# Reading a Nanobody Interface, One Mutation at a Time

Target, a CopG family transcriptional regulator from the Cyanobacteriota/Melainabacteria group: MKRQTATKVAKPKVSLDMSVIQRLDESLPLQTDEWNRAEQLLMQLTEFAPNSLVMEVVNAIAVYADDQARRGYILGQEDLAKELKQRVA

Starting nanobody, the first baseline, with each chain numbered sequentially: QVQLVESGGGLVQAGGSLRLSCAASGSISSILLMGWYRQAPGKQRELVAAIFGSGNTLYADSVKGRFTISRDNAKNTVYLQMNSLKPGDTAVYYCNLLARVNGRIRTYWGQGTQVTVSS

A model of the two together, with the target as the first chain:
Amino acid sequence: MKRQTATKVAKPKVSLDMSVIQRLDESLPLQTDEWNRAEQLLMQLTEFAPNSLVMEVVNAIAVYADDQARRGYILGQEDLAKELKQRVA
Amino acid sequence: QVQLVESGGGLVQAGGSLRLSCAASGSISSILLMGWYRQAPGKQRELVAAIFGSGNTLYADSVKGRFTISRDNAKNTVYLQMNSLKPGDTAVYYCNLLARVNGRIRTYWGQGTQVTVSS
Repeated sequence: MKRQTATKVAKPKVSLDMSVIQRLDESLPLQTDEWNRAEQLLMQLTEFAPNSLVMEVVNAIAVYADDQARRGYILGQEDLAKELKQRVA
Repeated sequence: QVQLVESGGGLVQAGGSLRLSCAASGSISSILLMGWYRQAPGKQRELVAAIFGSGNTLYADSVKGRFTISRDNAKNTVYLQMNSLKPGDTAVYYCNLLARVNGRIRTYWGQGTQVTVSS
């Protein structure tokens, strides 16, 4: 998916309020088919790599995915707000 | 705030058993994994055992067959049953949590509990 209108890509700056954070927590389960598949592959990797390295990868992936989901939500809110503004105006 | 409270450590003779507990409290919305690490004097902290939200477990080679990790999801508590203890198991044991708290996935650590195995 390509963002056609952006001339400069910047990180979202707007903080989420606590009610939105709660809804995201309820709507973004940690145990998905994709994560379960990744987990199984990581368990297989322990046969060939130190357990400490595998756990570092788990931590890094989990934190990265959570940050990306949050950034995506914020950008979606900004895009919807612009669309609604154009319709009302 | 998240707090991890370890308990169950102590002094035990070689061949003995201990059961460690770690209770996680605070505004935890979901847990990806919980685990136990240990650190002996002059050594780096090492993974002992981990249990994922799925129930899958992971053990260090040095403890396989002797240690069992389990958890009680209703209490957000993880346990480490340590059997056939050896002097080389002597260390401070730390509980570890990877969980979503206040909208962010983060890693949390307990204060540690001492396990001492005498010969």

Every verdict on binding below is a prediction that rests on a computed judgement of a modelled interface; the structures are computed too, and nothing here has been measured.

## Trial 1: F52→T

What happens when F52, in the binder's CDR2, gives up its aromatic ring for a small, polar threonine? The mutation is predicted to be harmful, and the baseline stays as it is. F52 packs against the target's E39, M43 and V58, whereas the model finds no settled position for T52. The likely cost is the lost contact surface of the large ring.

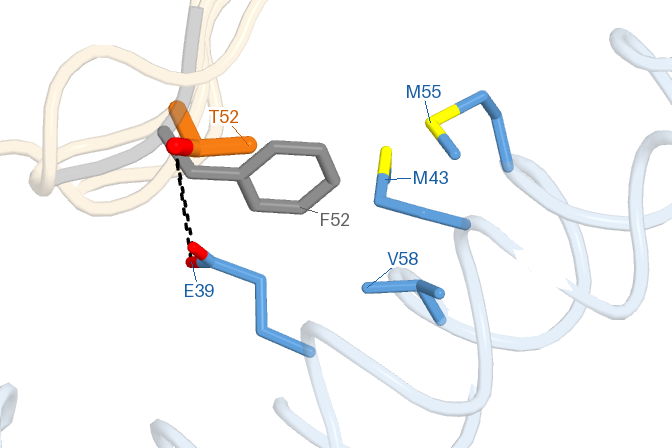
Close-up of F52→T, with the old side chain in gray, the new one in orange and the target's E39, M43, M55 and V58 in blue. The close-ups each come from a single predicted structure, whose polar contacts are dashed; the text goes by what most predictions agree on, which may be fewer bonds.

## Trial 2: F52→H

Would a different ring serve at the same position? With histidine, computed binding goes down by a large margin, so F52 remains in the baseline. Again the contacts with the target's E39, M43 and V58 have no dependable replacement, because H52 is not placed with confidence. Histidine is more polar than phenylalanine, which probably suits this partly greasy patch less well. The contacts do not explain why the drop is so steep.

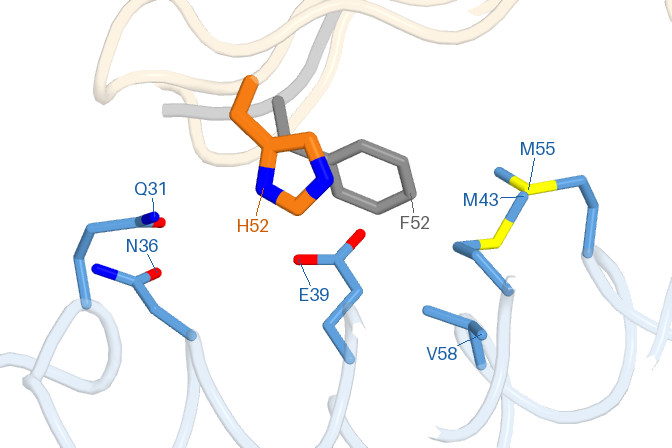
Close-up of F52→H, with the target's Q31, N36, E39, M43, M55 and V58.

## Trial 3: A50→L

A50 is a small CDR2 residue. Does a larger hydrophobic side chain improve on it? The modelled interaction gets weaker, and the mutation is not kept. Both A50 and L50 pack against the target's M55, so the swap wins no new partner. Around it, the binder's L47 loses M55, Y59 loses its backbone hydrogen bond to N51, and R104 no longer packs on R70. N56 does gain M43, and R100 gains a bond to the backbone of D25. The added bulk probably disturbs neighbors that were already well placed.

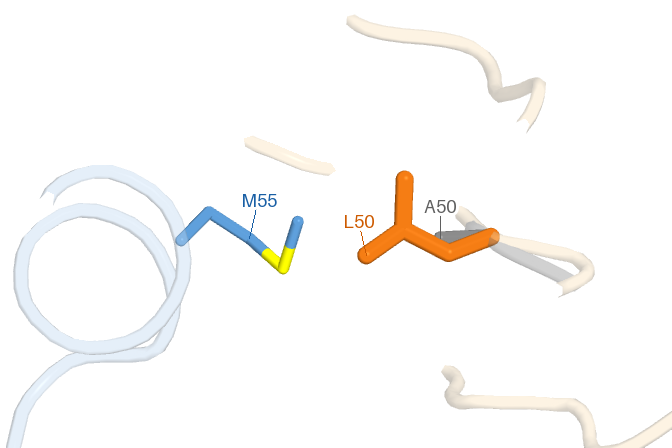
Close-up of A50→L, with the target's M55.

## Trial 4: R104→Q

R104 sits in CDR3, near a target arginine. Does removing its positive charge help? No: the predicted effect is negative, and R104 stays. In the baseline it packs along the target's R70 despite the like charges, while Q104 only grazes D66 and R70. Glutamine is shorter, so lost contact may outweigh any relief from repulsion. R100 gains packing on L28, evidently not enough to compensate.

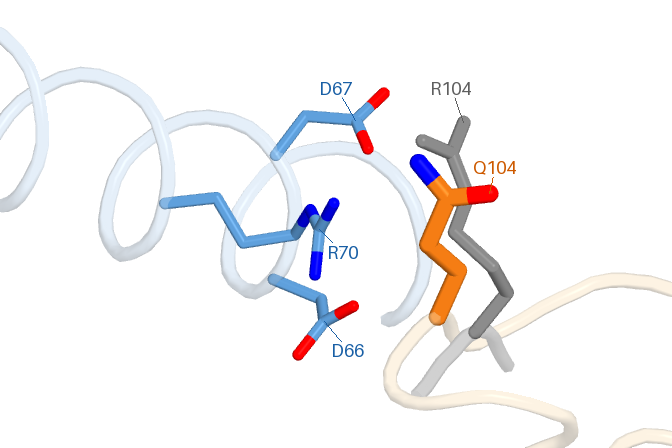
Close-up of R104→Q, with the target's D66, D67 and R70.

## Trial 5: L33→N with T57→Y

Here two mutations arrive together, one in CDR1 and one in CDR2. What does the pair do? It is predicted to be helpful, and both changes enter the baseline. L33 packs on the target's M55; N33 instead hydrogen-bonds to N59, a sensible match of polar groups. Y57 merely brushes M43, as T57 did. Elsewhere, F52 adds M55, L47 adds a backbone hydrogen bond to S52, and I105 trades its backbone bond to D66 for packing on V63. The new bond at N33 may contribute, but no trial separates the two mutations.

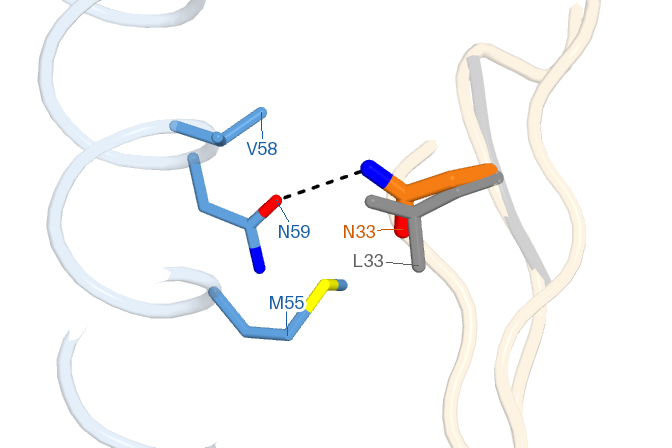
Close-up of L33→N, with the target's M55, V58 and N59.

## Trial 6: S54→W with N56→Y

Can two large aromatic residues in CDR2 find more to hold? Computed binding stays about level, so the baseline is unchanged. W54 keeps the hydrogen bond to the target's E39 and packs on N36, E39 and Q40, but the backbone bond from position 54 to Q31 disappears. Y56 swaps a hydrogen bond with E39 for packing on M43. In CDR3, R106 gains a salt bridge with D67 and I105 a backbone bond to D66, while packing by L58, R100 and I105 is partly lost. Gains and losses probably offset each other.

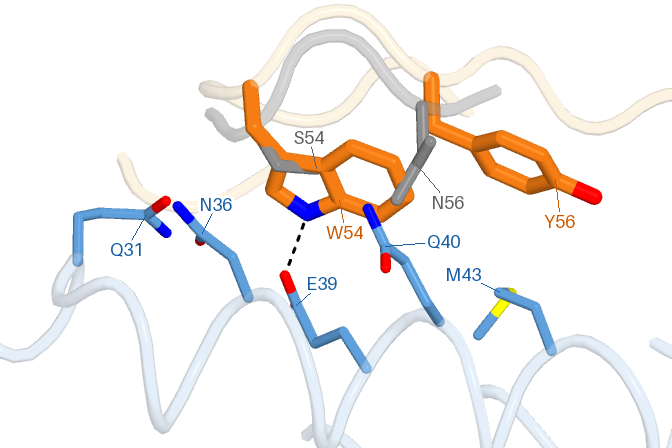
Close-up of S54→W and N56→Y, with the target's Q31, N36, E39, Q40 and M43.

## Trial 7: Y59→K

What if Y59, at the end of CDR2, becomes a flexible, charged lysine? The mutation is predicted to be harmless, but it isn't carried forward. Y59 only skims the target's N51; at K59 the backbone makes a hydrogen bond there. N33 also picks up packing on M55, while L47 loses its backbone bond to S52. Since the new bond at 59 comes from the backbone, the lysine side chain itself seems to add little.

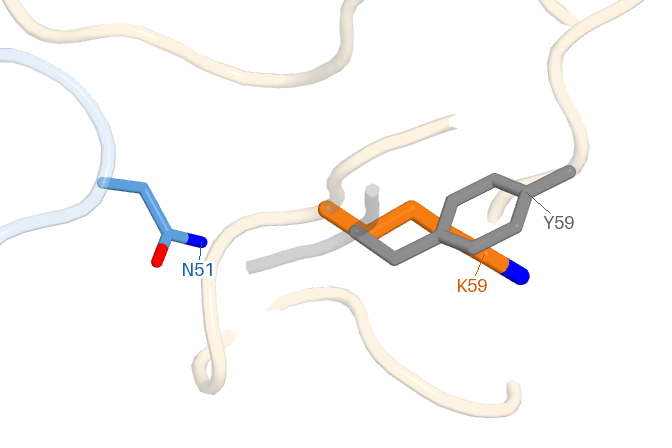
Close-up of Y59→K, with the target's N51.

## Trial 8: G53→R with G103→L

Two glycines, one in CDR2 and one in CDR3, both receive real side chains. Is there room for them to be useful? The pair leaves predicted binding roughly where it was, and the glycines stay. R53 packs on the target's Q31, which G53 only grazes. L103 packs on I21 and D25 and keeps the backbone hydrogen bond to R70. I105 regains its backbone bond to D66, but S29 loses its packing on D25. More contact is not automatically better, and these contacts do not show why.

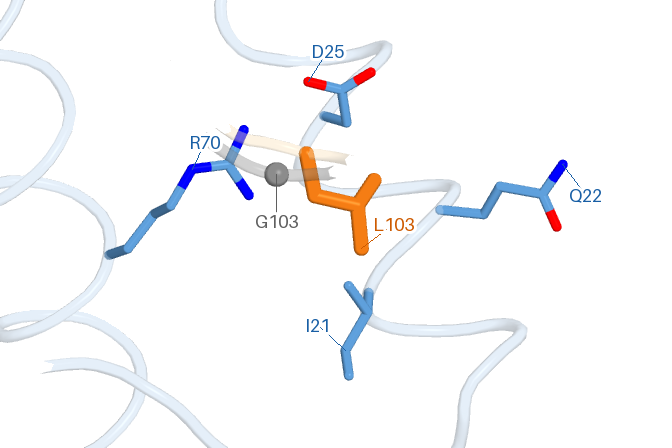
Close-up of G103→L, with the target's I21, Q22, D25 and R70.

## Trial 9: S29→F

Could an aromatic ring replace the small serine at CDR1 position 29? The model sees no real difference, and S29 is retained. Serine both hydrogen-bonds to and packs on the target's D25; phenylalanine keeps only the packing. I105 gains a backbone bond to D66. Extra ring surface may roughly make up for the lost polar contact beside an acidic residue.

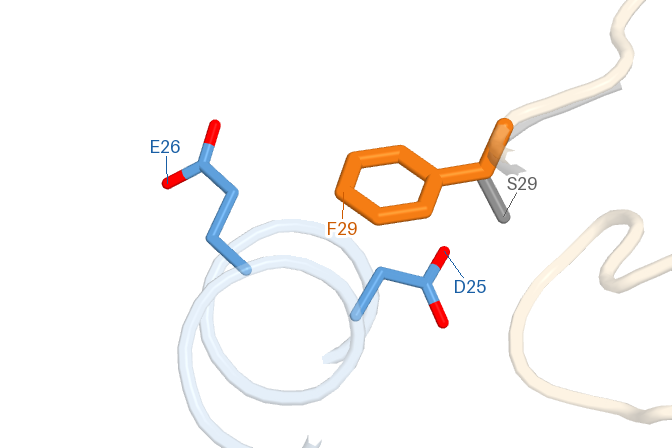
Close-up of S29→F, with the target's D25 and E26.

## Trial 10: G53→N with L58→V

How sensitive is CDR2 to a polar side chain at 53 and a slightly trimmed one at 58? Hardly at all, by this prediction: the pair is about even with the baseline, which stands. N53 grazes the target's Q31 just as G53 does. V58 keeps M43 and gains N51, but gives up T46 and M55. S29 stops packing on D25, N56 loses its hydrogen bond to E39, and I105 gains one from its backbone to D66. Valine is smaller yet still hydrophobic, which may be why the change is tolerated.

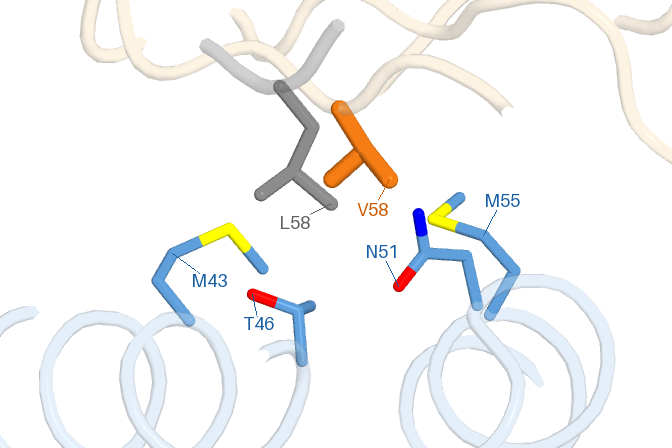
Close-up of L58→V, with the target's M43, T46, N51 and M55.

## Trial 11: R106→S

Does the baseline need the long, charged R106 in CDR3? Exchanging it for serine is predicted to be neutral, and the arginine remains. R106 has no steady contact with the target at this stage, and S106 just brushes V63. With little there to lose, a small effect is unsurprising.

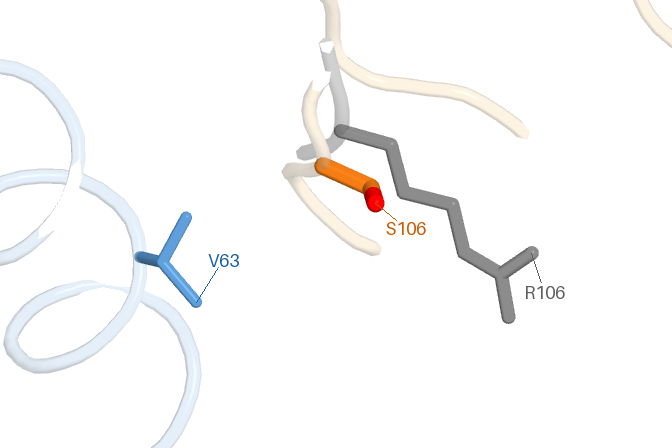
Close-up of R106→S, with the target's V63.

## Trial 12: F52→T

The mutation from the first trial returns, now on a baseline carrying N33 and Y57. Does the background matter? This time F52→T is predicted to stabilize the complex, and T52 joins the baseline. F52 packs on the target's E39, M43 and M55; T52 packs on E39 and M55 and adds a hydrogen bond to E39. S54 gains a bond to N36, R106 a salt bridge with D67, and I105 a backbone bond to D66. S29 loses its contacts with D25, and L47 its backbone bond to S52. Threonine's polarity plausibly suits E39, now that the model places it clearly; what in the background allows this is not isolated.

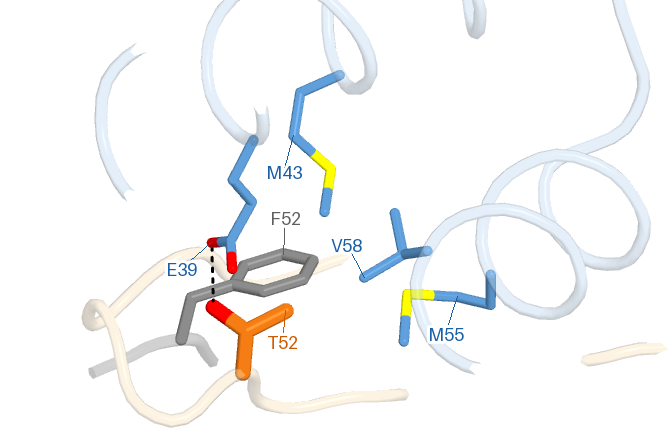
Close-up of F52→T on the later baseline, with the target's E39, M43, M55 and V58.

## Trial 13: S29→K

D25 is acidic, so should a lysine at position 29 attract it? Computed binding barely moves, and S29 stays. Lysine, like serine in this baseline, only grazes the target's D25, and no salt bridge forms. L47 gains packing on M55. Opposite charge seems to help little without a firm contact.

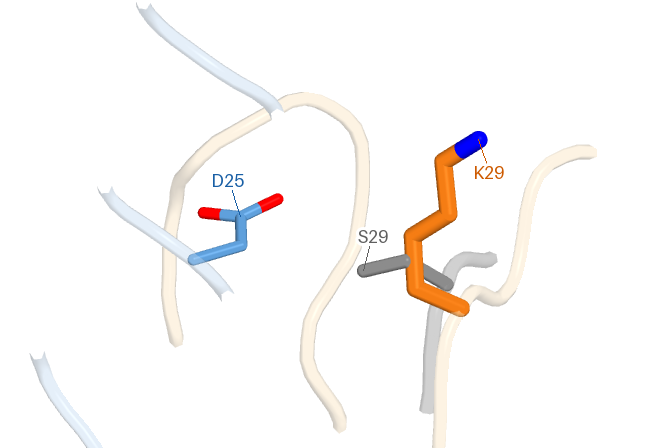
Close-up of S29→K, with the target's D25.

## Trial 14: S54→N

Is a somewhat larger polar residue better at position 54? The prediction is a near tie, so the serine is kept. Both residues hydrogen-bond to the target's N36 and E39, and N54 also packs on them. The essential polar contacts were probably already in place.

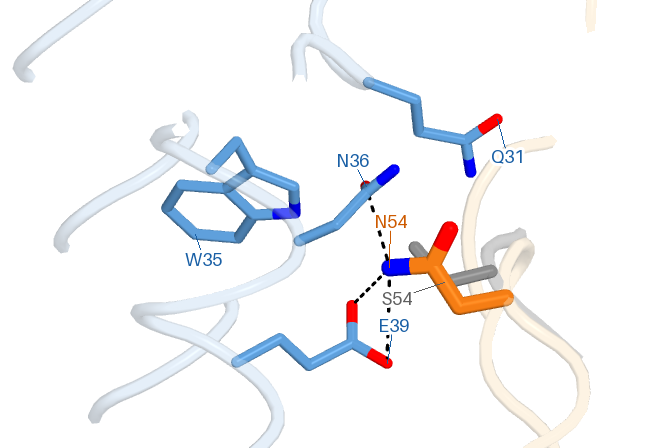
Close-up of S54→N, with the target's Q31, W35, N36 and E39.

## Trial 15: I105→L

Isoleucine and leucine have the same atoms, branched differently. Can that matter in CDR3? It appears so: the modelled interaction gets stronger, and L105 enters the baseline. I105 packs on the target's D66 and bonds to it through its backbone. L105 gives up that bond but packs on L30, A62, V63 and D66. Broader hydrophobic contact is the likely benefit. Nearby, S29 regains its bond to D25, L32 reaches Q31 and L47 packs on M55, while S54 loses N36 and L58 loses N51.

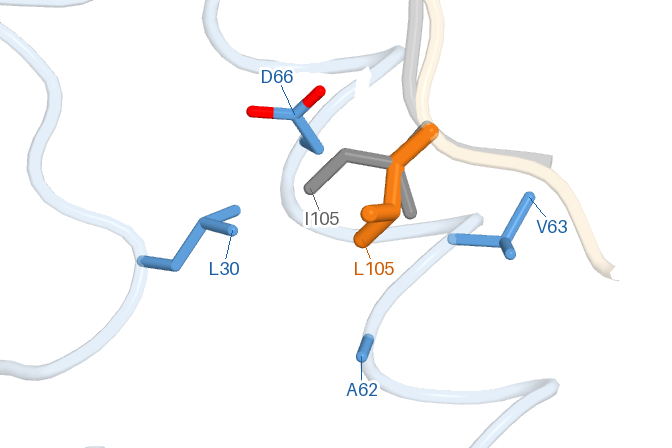
Close-up of I105→L, with the target's L30, A62, V63 and D66.

## Trial 16: R100→E

What if the charge at CDR3 position 100 is reversed? The mutation is predicted to destabilize the complex, and R100 is retained. Arginine forms salt bridges with the target's D25 and D66, and its side chain bonds to the backbone of D25 and L28. E100 gains a salt bridge with R70 but places a negative charge near D25. One new ionic pair probably cannot repay the loss of two.

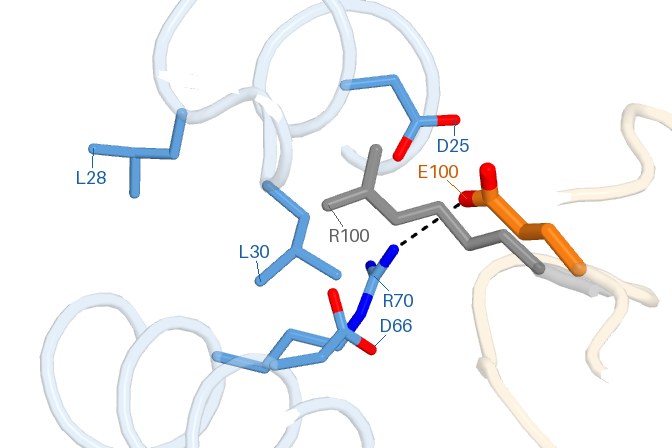
Close-up of R100→E, with the target's D25, L28, L30, D66 and R70.

## Trial 17: R104→A

R104 is tested again, this time by cutting it back to alanine. Is it still needed? Predicted binding is essentially unchanged, and the baseline stays. Here R104 only grazes the target's D66 and D67, no longer packing on R70 as it did when glutamine was tried. A104 still brushes D66, so little seems to be lost.

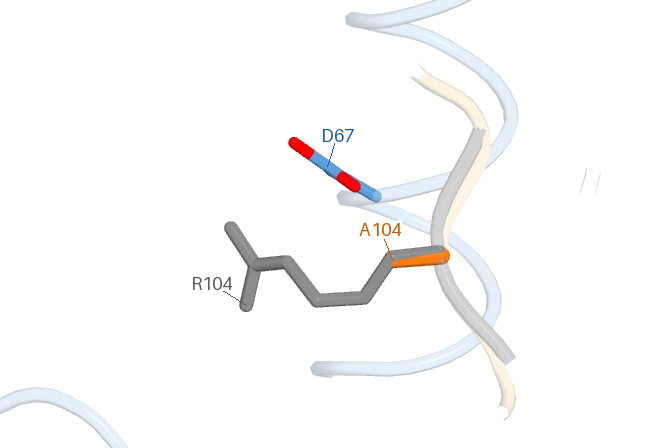
Close-up of R104→A, with the target's D67.

## The design that emerges

The best design is the baseline set in trial 15, which carries L33→N, T57→Y, F52→T and I105→L and is predicted to bind far better than the start: QVQLVESGGGLVQAGGSLRLSCAASGSISSILNMGWYRQAPGKQRELVAAITGSGNYLYADSVKGRFTISRDNAKNTVYLQMNSLKPGDTAVYYCNLLARVNGRLRTYWGQGTQVTVSS

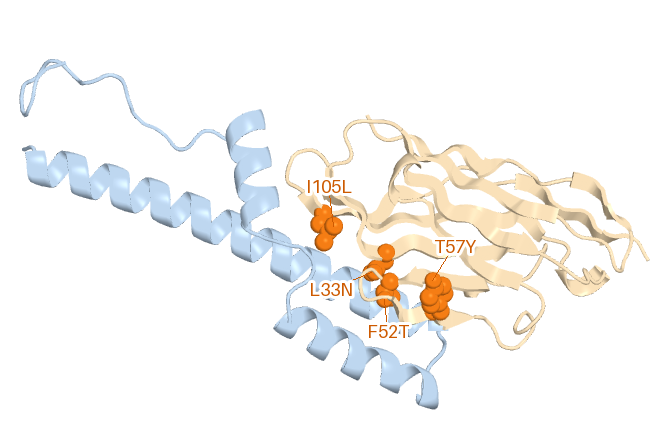
The whole final complex, with the target in pale blue, the binder in pale orange and the side chains that differ from the start as orange spheres.

## What this target wants from a binder

In these predictions, the clearest demand is for positive charge at position 100, where arginine meets the target's D25 and D66; an acid there is best avoided. Position 105 favors a hydrophobic side chain, with leucine ahead of isoleucine, against L30, A62 and V63. Position 50 favors staying small beside M55.

Position 52 depends on its surroundings. Phenylalanine beats threonine and histidine in the starting design, yet threonine wins once N33 and Y57 are present, where it bonds to E39. Asparagine at 33 can pair with N59, though its benefit is never separated from that of Y57.

Other positions are more forgiving. Serine, phenylalanine and lysine come out about even at 29, as do serine and asparagine at 54. R104 is worth keeping while it packs on R70, but matters little once it doesn't. The broader lesson is to favor contacts that fit the local charge and greasiness, to avoid bulk for its own sake, and to retest a mutation when its neighbors change.